The binder covered a surface of a Paenibacillus DUF1934 domain-containing protein formed by β-strands and their connecting loops, with a mix of aromatic, aliphatic and charged side chains.

Target sequence: MNEKRRVLIALESKQDGGAKTVQTFRGQFYPKDRSVYVRYDEDDELHGTVRTLLRWTPGELSLTRRGGVESEQTFAAGSRRPGRYRSPHLSFPLETETTELTAEQGGCGLPLTLQWSYTLHIGQQESSRFQLRLHIREDNS

Starting nanobody (VHH): QVQLVESGGGLVQPGRSLRLSCAASGYIFSFDEMAWYRQAPGKQRELVASIFDGVYTAYADSVKGRFTISRDNGKNTVYLQMNSLKPEDTAVYYCNVINRDYWGQGTQVTVSS

The two are predicted to dock like this:
């Protein structure tokens, strides 16, 4: 049954081996055949709502953001994938070079933990390295 | 807990320079477009400059050639070098992370003859 479920999302990030950051969101989880879709919103008084759609299949993760900021990033282990970033002030292409992408998923689809590491390339240069962990669990509140 | 702390404002004469700093704590940006905004009395908050990861920058027309936004190697601090200051640059200056509702208290810049 492809019923949406309310979820709590924790995103842990590290840049260039620095300190860990944690962001939390409430969102929706949509299991669909061999894919998982997760959607959440971020509201900002000045820049409006930004909606994130995460799509995961084994071997590939994409993040699409729409609203006051727009971006597309695709992550696949051993692969360098094109993407883009746009804000009210800047617009440019980028690429993500992913070294690893792993997943742990519970028997009922949740909890879902995704971990990936990538190098961001912008302006024909290697810019920053990131390590991310995304933990998604049912929102029982 | 996320904090943005602006510093470096003050009272200066026209034609002088100031350097503003914005230190971020409790937040490390996955998309690291940071911006300086300013708000003068009775006016709307406006973009001054933005920077993405030290590579791409944008400026308001009124400050082009006079102001320079930059970022240090640690990427937790953003600077605004303000040269050839004019009375119309008088405002409270705020730093902001684009696509997040994170703002500091601001730092006052007053340019007065």
């Amino acid at each position: 049954m492809n019923e949406k479920r309310r979820v709590l999302i924790a995103l842990e990030s590290k840049q260039d081996g620095g300190a860990k950051t944690v962001q939390t969101f409430r969102g929706q989880f949509y299991p669909k055949d061999r894919s998982v879709y997760v959607r959440y919103d971020e509201d900002d008084e000045l820049h409006g709502t930004v909606r994130t759609l995460l799509r995961w299949t084994p071997g590939e993760l994409s993040l699409t953001r729409r609203g006051g900021v727009e971006s597309e990033q695709t992550f696949a282990a051993g692969s360098r994938r094109p993407g883009r970033y746009r804000s009210p002030h800047l617009s440019f292409p980028l690429e993500t070079e992913t070294t690893e992408l792993t997943a742990e998923q519970g028997g009922c689809g949740l909890p879902l933990t995704l971990q990936w590491s990538y190098t961001l390339h912008i302006g024909q240069q290697e810019s920053s390295r990131f390590q991310l962990r995304l933990h998604i669990r049912e929102d029982n509140s | 807990q996320v904090q943005l702390v602006e510093s470096g404002g003050g009272l200066v004469q026209p034609g002088r320079s100031l350097r503003l700093s914005c230190a971020a704590s409790g937040y490390i940006f996955s998309f690291d477009e940071m911006a300086w905004y300013r708000q003068a009395p009775g006016k709307q908050r406006e973009l001054v400059a933005s920077i993405f990861d030290g590579v791409y920058t944008a400026y308001a027309d009124s400050v082009k050639g006079r102001f320079t936004i930059s970022r240090d190697n640690g990427k937790n601090t953003v600077y605004l070098q303000m040269n050839s200051l004019k009375p119309e640059d008088t405002a409270v200056y705020y730093c902001n992370v684009i696509n997040r509702d994170y703002w500091g208290q601001g730092t006052q810049v007053t340019v007065s003859s």

All structures and outcomes were computed, with each replacement's effect inferred from a modelled interface rather than measured. Replacements were made in the binder, always on the running best. Numbering is sequential along each chain and follows no antibody scheme.

## Design 1

In p.Phe31Trp + p.Tyr56Trp, two aromatics were enlarged. Phe31 (CDR1) had rested against target Ser71, Gln73 and Tyr85, and Tyr56 (CDR2) against target Leu90, Phe92 and Ile122. The design ranked far worse than the start. No reliable complex emerged, possibly because one or both indoles were too bulky.

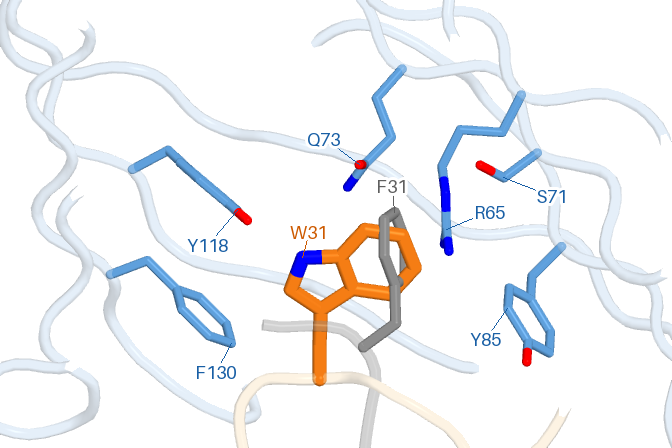
Binder p.Phe31Trp near target Gln73 and Tyr85, with the old side chain gray, the new one orange and target residues blue. Only one of the repeated predictions is pictured each time, with dashes for its possible hydrogen bonds; a bond that most other predictions lack is treated as absent in the text.

## Design 2

The pair p.Phe31Ile + p.Asp53Gly changed the same phenylalanine and a CDR2 aspartate that had touched target Ile122 and hydrogen-bonded to Ser127 and Ser128. It outperformed the start in silico, becoming the running best. Ile31 met target Phe130, Gly53 grazed target Glu126, and the binder's Gly54 backbone hydrogen-bonded to that glutamate, although binder Ile28 and Val55 lost contacts. Smaller side chains may have let the loops settle differently.

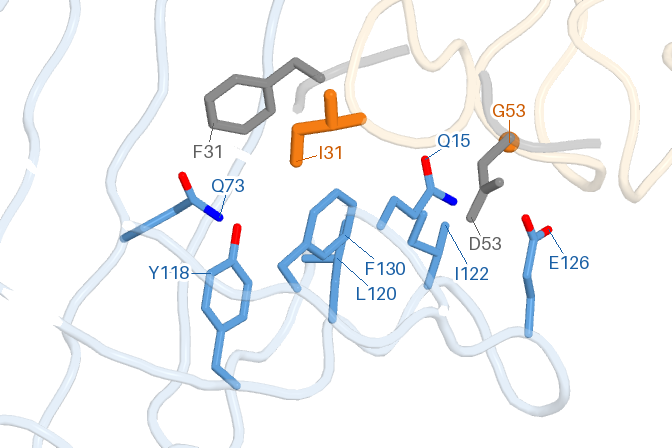
Binder p.Phe31Ile + p.Asp53Gly with target Ile122, Glu126 and Phe130.

## Design 3

Before p.Ile31Leu + p.Glu33Phe + p.Phe52Tyr, Ile31 had touched target Phe130, Glu33 (CDR1) had hydrogen-bonded to target Tyr85 and Ser87, and Phe52 (CDR2) had lain against target Tyr85, Phe92 and Ile122. The combination was predicted to be severely damaging. The binder could not be placed confidently; losing the glutamate's hydrogen bonds was one plausible cause.

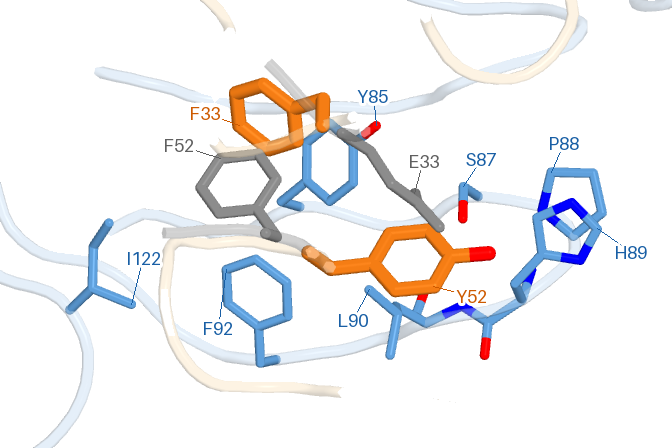
Binder p.Glu33Phe + p.Phe52Tyr, laid onto the earlier pose, with target Tyr85, Ser87 and Phe92.

## Design 4

The replacement p.Phe29Tyr added a hydroxyl to a CDR1 residue without persistent target contacts. It underperformed the running best in silico. Tyr29 hydrogen-bonded to target Ser13 and touched Phe130, while the binder's Ser30 backbone bonded to target Gln15. These gains did not explain the decline.

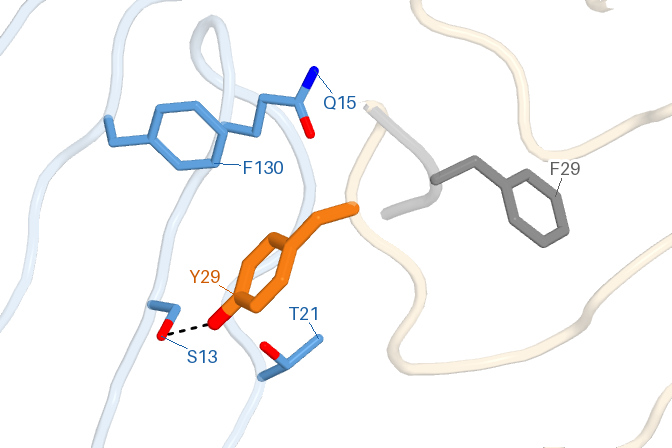
Binder p.Phe29Tyr with target Ser13, Gln15 and Phe130.

## Design 5

In CDR3, p.Asn99Gly removed a side chain that had leaned on target Val69. This was predicted to improve binding and was carried forward. Gly99 lightly contacted target Glu42, His47, Val50, Arg65 and Val69; binder Tyr102 gained a hydrogen bond to target Gln23, and binder Ile28 met target Thr21. Glycine probably let the loop fit more closely.

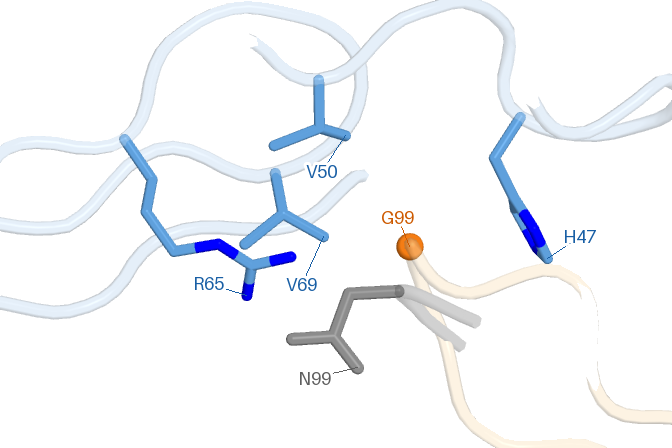
Binder p.Asn99Gly with target His47, Val50, Arg65 and Val69.

## Design 6

The set p.Ser50Gln + p.Tyr56Trp + p.Arg100His spanned CDR2 and CDR3. Ser50 had brushed target His89 and Leu90, Tyr56 had contacted target Leu90 and Phe92, and Arg100 had formed a salt bridge with target Glu42. The design ranked far worse than the running best. No dependable pose was obtained, perhaps owing to crowding at CDR2 or loss of the salt bridge.

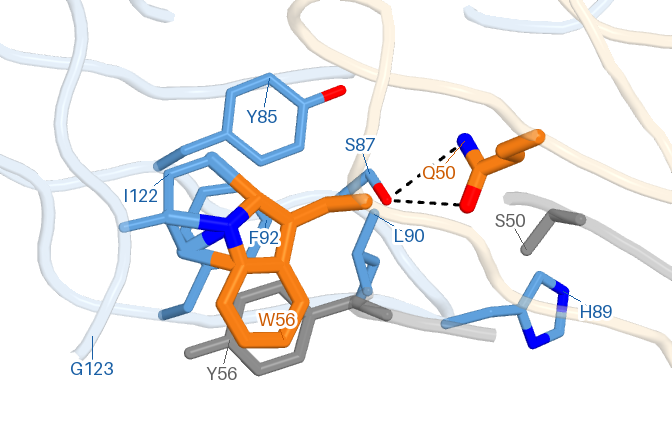
Binder p.Ser50Gln + p.Tyr56Trp with target His89, Leu90 and Phe92.

## Design 7

In p.Glu33Lys + p.Phe52Leu + p.Asp101Leu, two partners of target Tyr85 changed, along with a CDR3 aspartate lying against target Asp44. The set was predicted to be very harmful. The binder's placement was uncertain, but lysine could not have accepted hydrogen bonds as Glu33 did, which may have contributed.

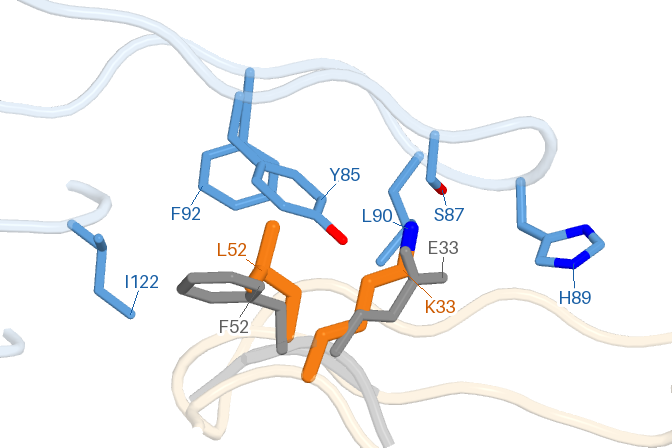
Binder p.Glu33Lys + p.Phe52Leu, laid onto the earlier pose, with target Tyr85, Ser87 and Phe92.

## Design 8

Before p.Ser30Thr + p.Ile31Pro + p.Asp101Asn, Ser30 (CDR1) had hydrogen-bonded to target Gln15, Ile31 had touched target Phe130, and Asp101 had abutted target Asp44. The trio was predicted to be advantageous and became the running best. Thr30 made no lasting contact, Pro31 skimmed target Tyr118 and Leu120, and the binder's Gly99 backbone bonded to target Arg65. Neutral Asn101 stayed against target Asp44, plausibly easing repulsion, though its contribution was not isolated.

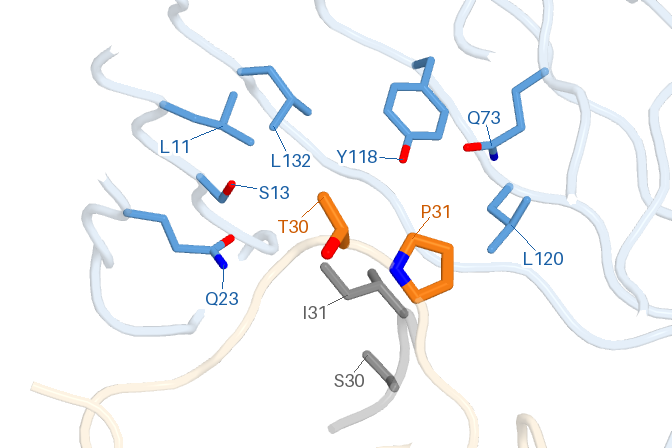
Binder p.Ser30Thr + p.Ile31Pro with target Tyr118 and Leu120, the old binder laid onto the new pose.

## Design 9

Within CDR1, p.Tyr27Phe + p.Phe29Asp altered a tyrosine that had grazed target Thr21 and a phenylalanine with no regular partner. The design ranked worse. The Phe27 backbone bonded to target Thr21, Asp29 remained unengaged, and binder Tyr56 lost contact with target Ile122, suggesting an indirect effect on packing.

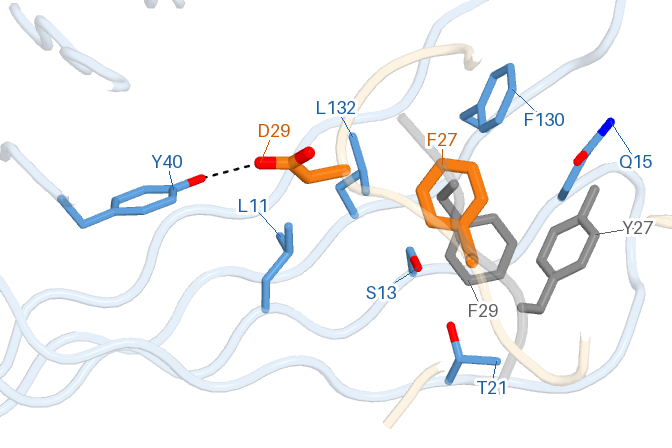
Binder p.Tyr27Phe + p.Phe29Asp with target Ser13, Thr21 and Phe130, the old binder laid onto the new pose.

## Design 10

The single replacement p.Arg100Phe exchanged the arginine paired with target Glu42, close to target Arg65. It was predicted to impair binding greatly. Phe100 lay against both residues, while binder Phe29 reached target Leu11 and binder Tyr56 left target Ile122. Aromatic packing apparently could not substitute for the salt bridge.

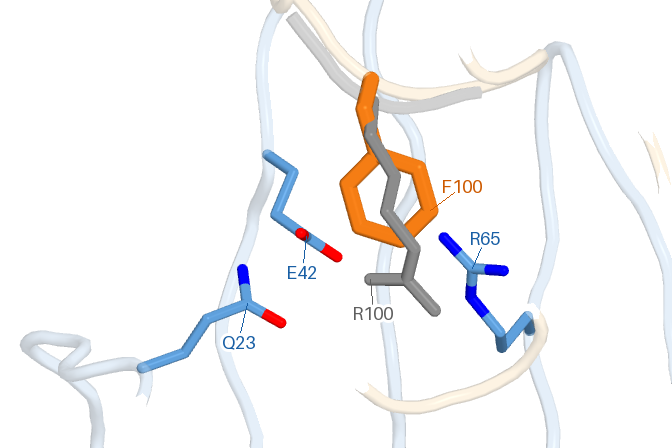
Binder p.Arg100Phe with target Gln23, Glu42 and Arg65.

## Design 11

With p.Glu33Ser + p.Phe52Leu, two side chains shrank. Glu33 had bonded to target Tyr85 and Ser87, and Phe52 had nestled among target Tyr85, Phe92, Leu94 and Ile122. The pair underperformed in silico. Ser33 bonded only to target Tyr85, Leu52 missed target Leu94, and binder Tyr56 left target Leu90. New contacts from binder Pro31 and Tyr56 seemingly did not offset the shorter reach.

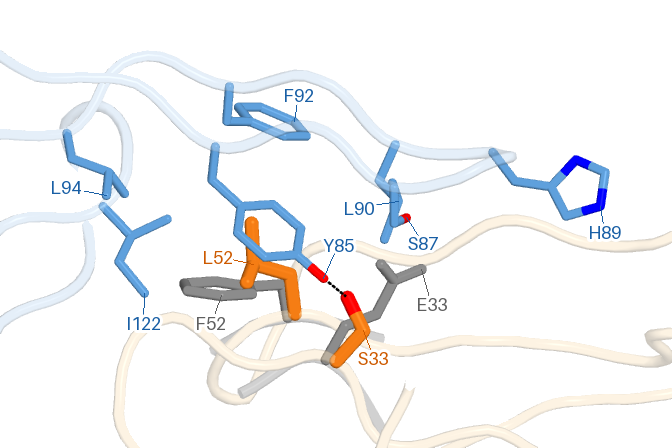
Binder p.Glu33Ser + p.Phe52Leu with target Tyr85, Ser87 and Leu94.

## Design 12

Before p.Ile28Glu + p.Gly54Asn, Ile28 (CDR1) had brushed target Thr21 and the Gly54 backbone (CDR2) had bonded to target Glu126. The pair was predicted to be tolerated, ranking about level, and was not retained. Glu28 hydrogen-bonded to the backbone of target Ala19, and binder Val55 touched target Ile122. Asn54 preserved the backbone bond, which may explain the neutral result.

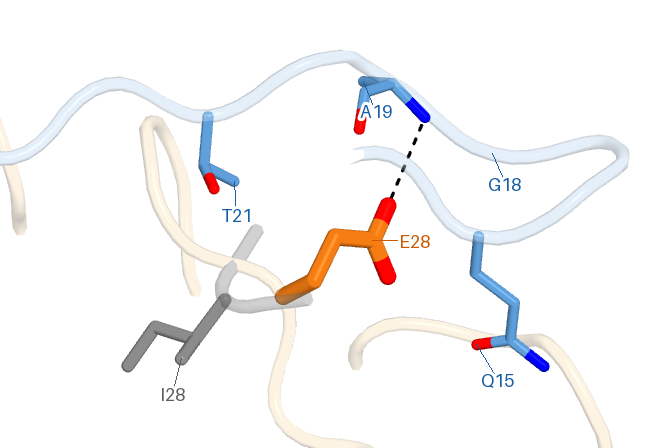
Binder p.Ile28Glu with target Ala19 and Thr21.

## Design 13

The set p.Phe52Ile + p.Gly54Ser + p.Asn101Asp changed residues facing the target's hydrophobic patch around Phe92, its Glu126 and its Asp44, respectively. It ranked far worse. Ile52 gained target Leu90 but lost Leu94 and Ile122, Ser54 added a bond to target Glu126, and Asp101 restored a negative charge beside target Asp44. Poorer packing and renewed repulsion were both plausible causes.

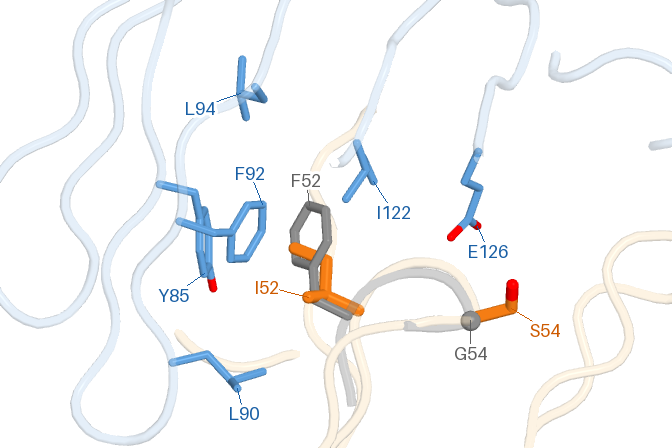
Binder p.Phe52Ile + p.Gly54Ser with target Phe92, Leu94, Ile122 and Glu126.

## Design 14

In p.Gly26Ala + p.Ser50Tyr + p.Gly53Arg, small residues grew. Gly26 (CDR1) had grazed target Thr21, Ser50 target His89 and Leu90, and Gly53 target Ile122 and Glu126. The design underperformed by a wide margin in silico. Ala26 changed little, Tyr50 bonded to the backbone of target His89, and Arg53 bonded to target Gln15 and Ser128. However, the pose shifted, and binder Tyr37, Gly54 and Ala58 lost contacts, suggesting that added bulk displaced the nanobody.

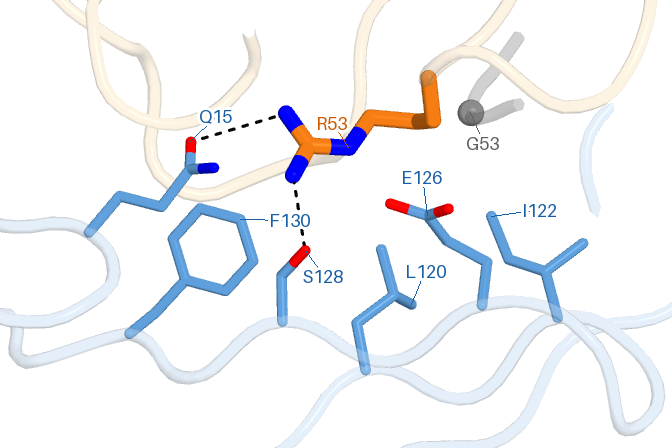
Binder p.Gly53Arg with target Gln15, Ile122 and Ser128.

## Design 15

The replacements p.Tyr27Asp + p.Gly54Pro + p.Arg100His involved a glancing contact with target Thr21, the backbone bond to target Glu126 and the salt bridge to target Glu42. Together they were predicted to be highly damaging. Asp27 touched target Ala19, Pro54 disengaged, and His100 hydrogen-bonded to target Glu42. Proline's missing amide hydrogen and histidine's largely neutral ring may both have mattered.

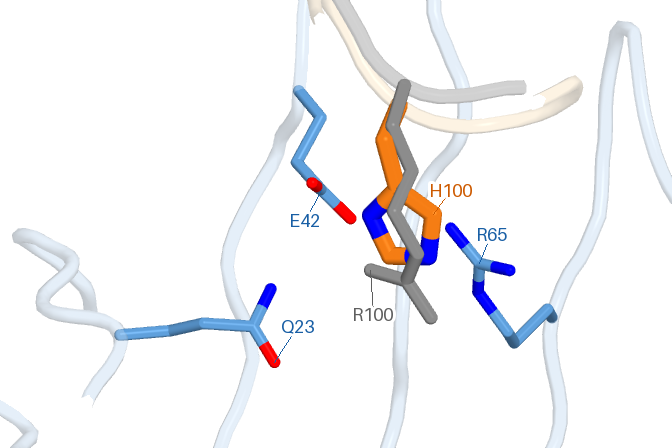
Binder p.Arg100His with target Gln23, Glu42 and Arg65.

## The resulting interface

Design 8 was the overall best and ranked far better than the start, with a confidently predicted interface. It carried p.Ser30Thr + p.Phe31Pro + p.Asp53Gly + p.Asn99Gly + p.Asp101Asn.

Final sequence: QVQLVESGGGLVQPGRSLRLSCAASGYIFTPDEMAWYRQAPGKQRELVASIFGGVYTAYADSVKGRFTISRDNGKNTVYLQMNSLKPEDTAVYYCNVIGRNYWGQGTQVTVSS

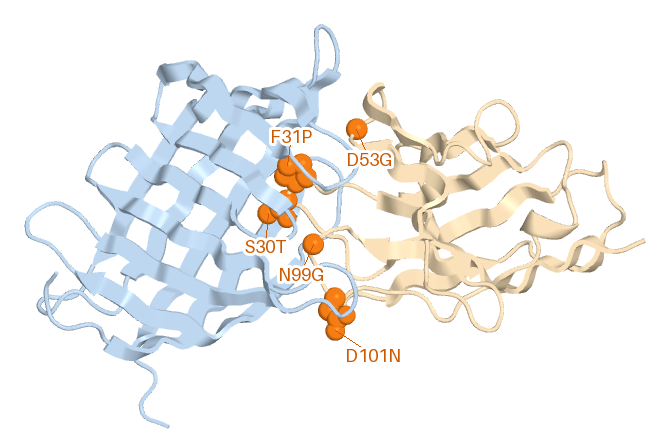
The final complex, with the target pale blue, the binder pale orange and side chains differing from the start as orange spheres.

The binder's framework, never varied, supported the interface through Tyr37, Arg45, Leu47 and Trp103, which met the target's Asp44–His47 loop and His89.

In the CDRs, the predictions favored an arginine at binder position 100 to pair with target Glu42. Mostly through combined replacements, they also favored a glutamate at 33 reaching target Tyr85 and Ser87, and Phe52 and Tyr56 on the target's hydrophobic patch around Phe92 and Ile122. Around these anchors, they preferred glycine at binder position 99, small residues at 50 and 53, a compact residue at 31, a neutral amide at 101 and an available backbone amide at 54. They disfavored designs that added bulk to CDR2, replaced binder Phe29 with a more polar residue, placed an acid beside target Asp44 or gave up the salt bridge to target Glu42.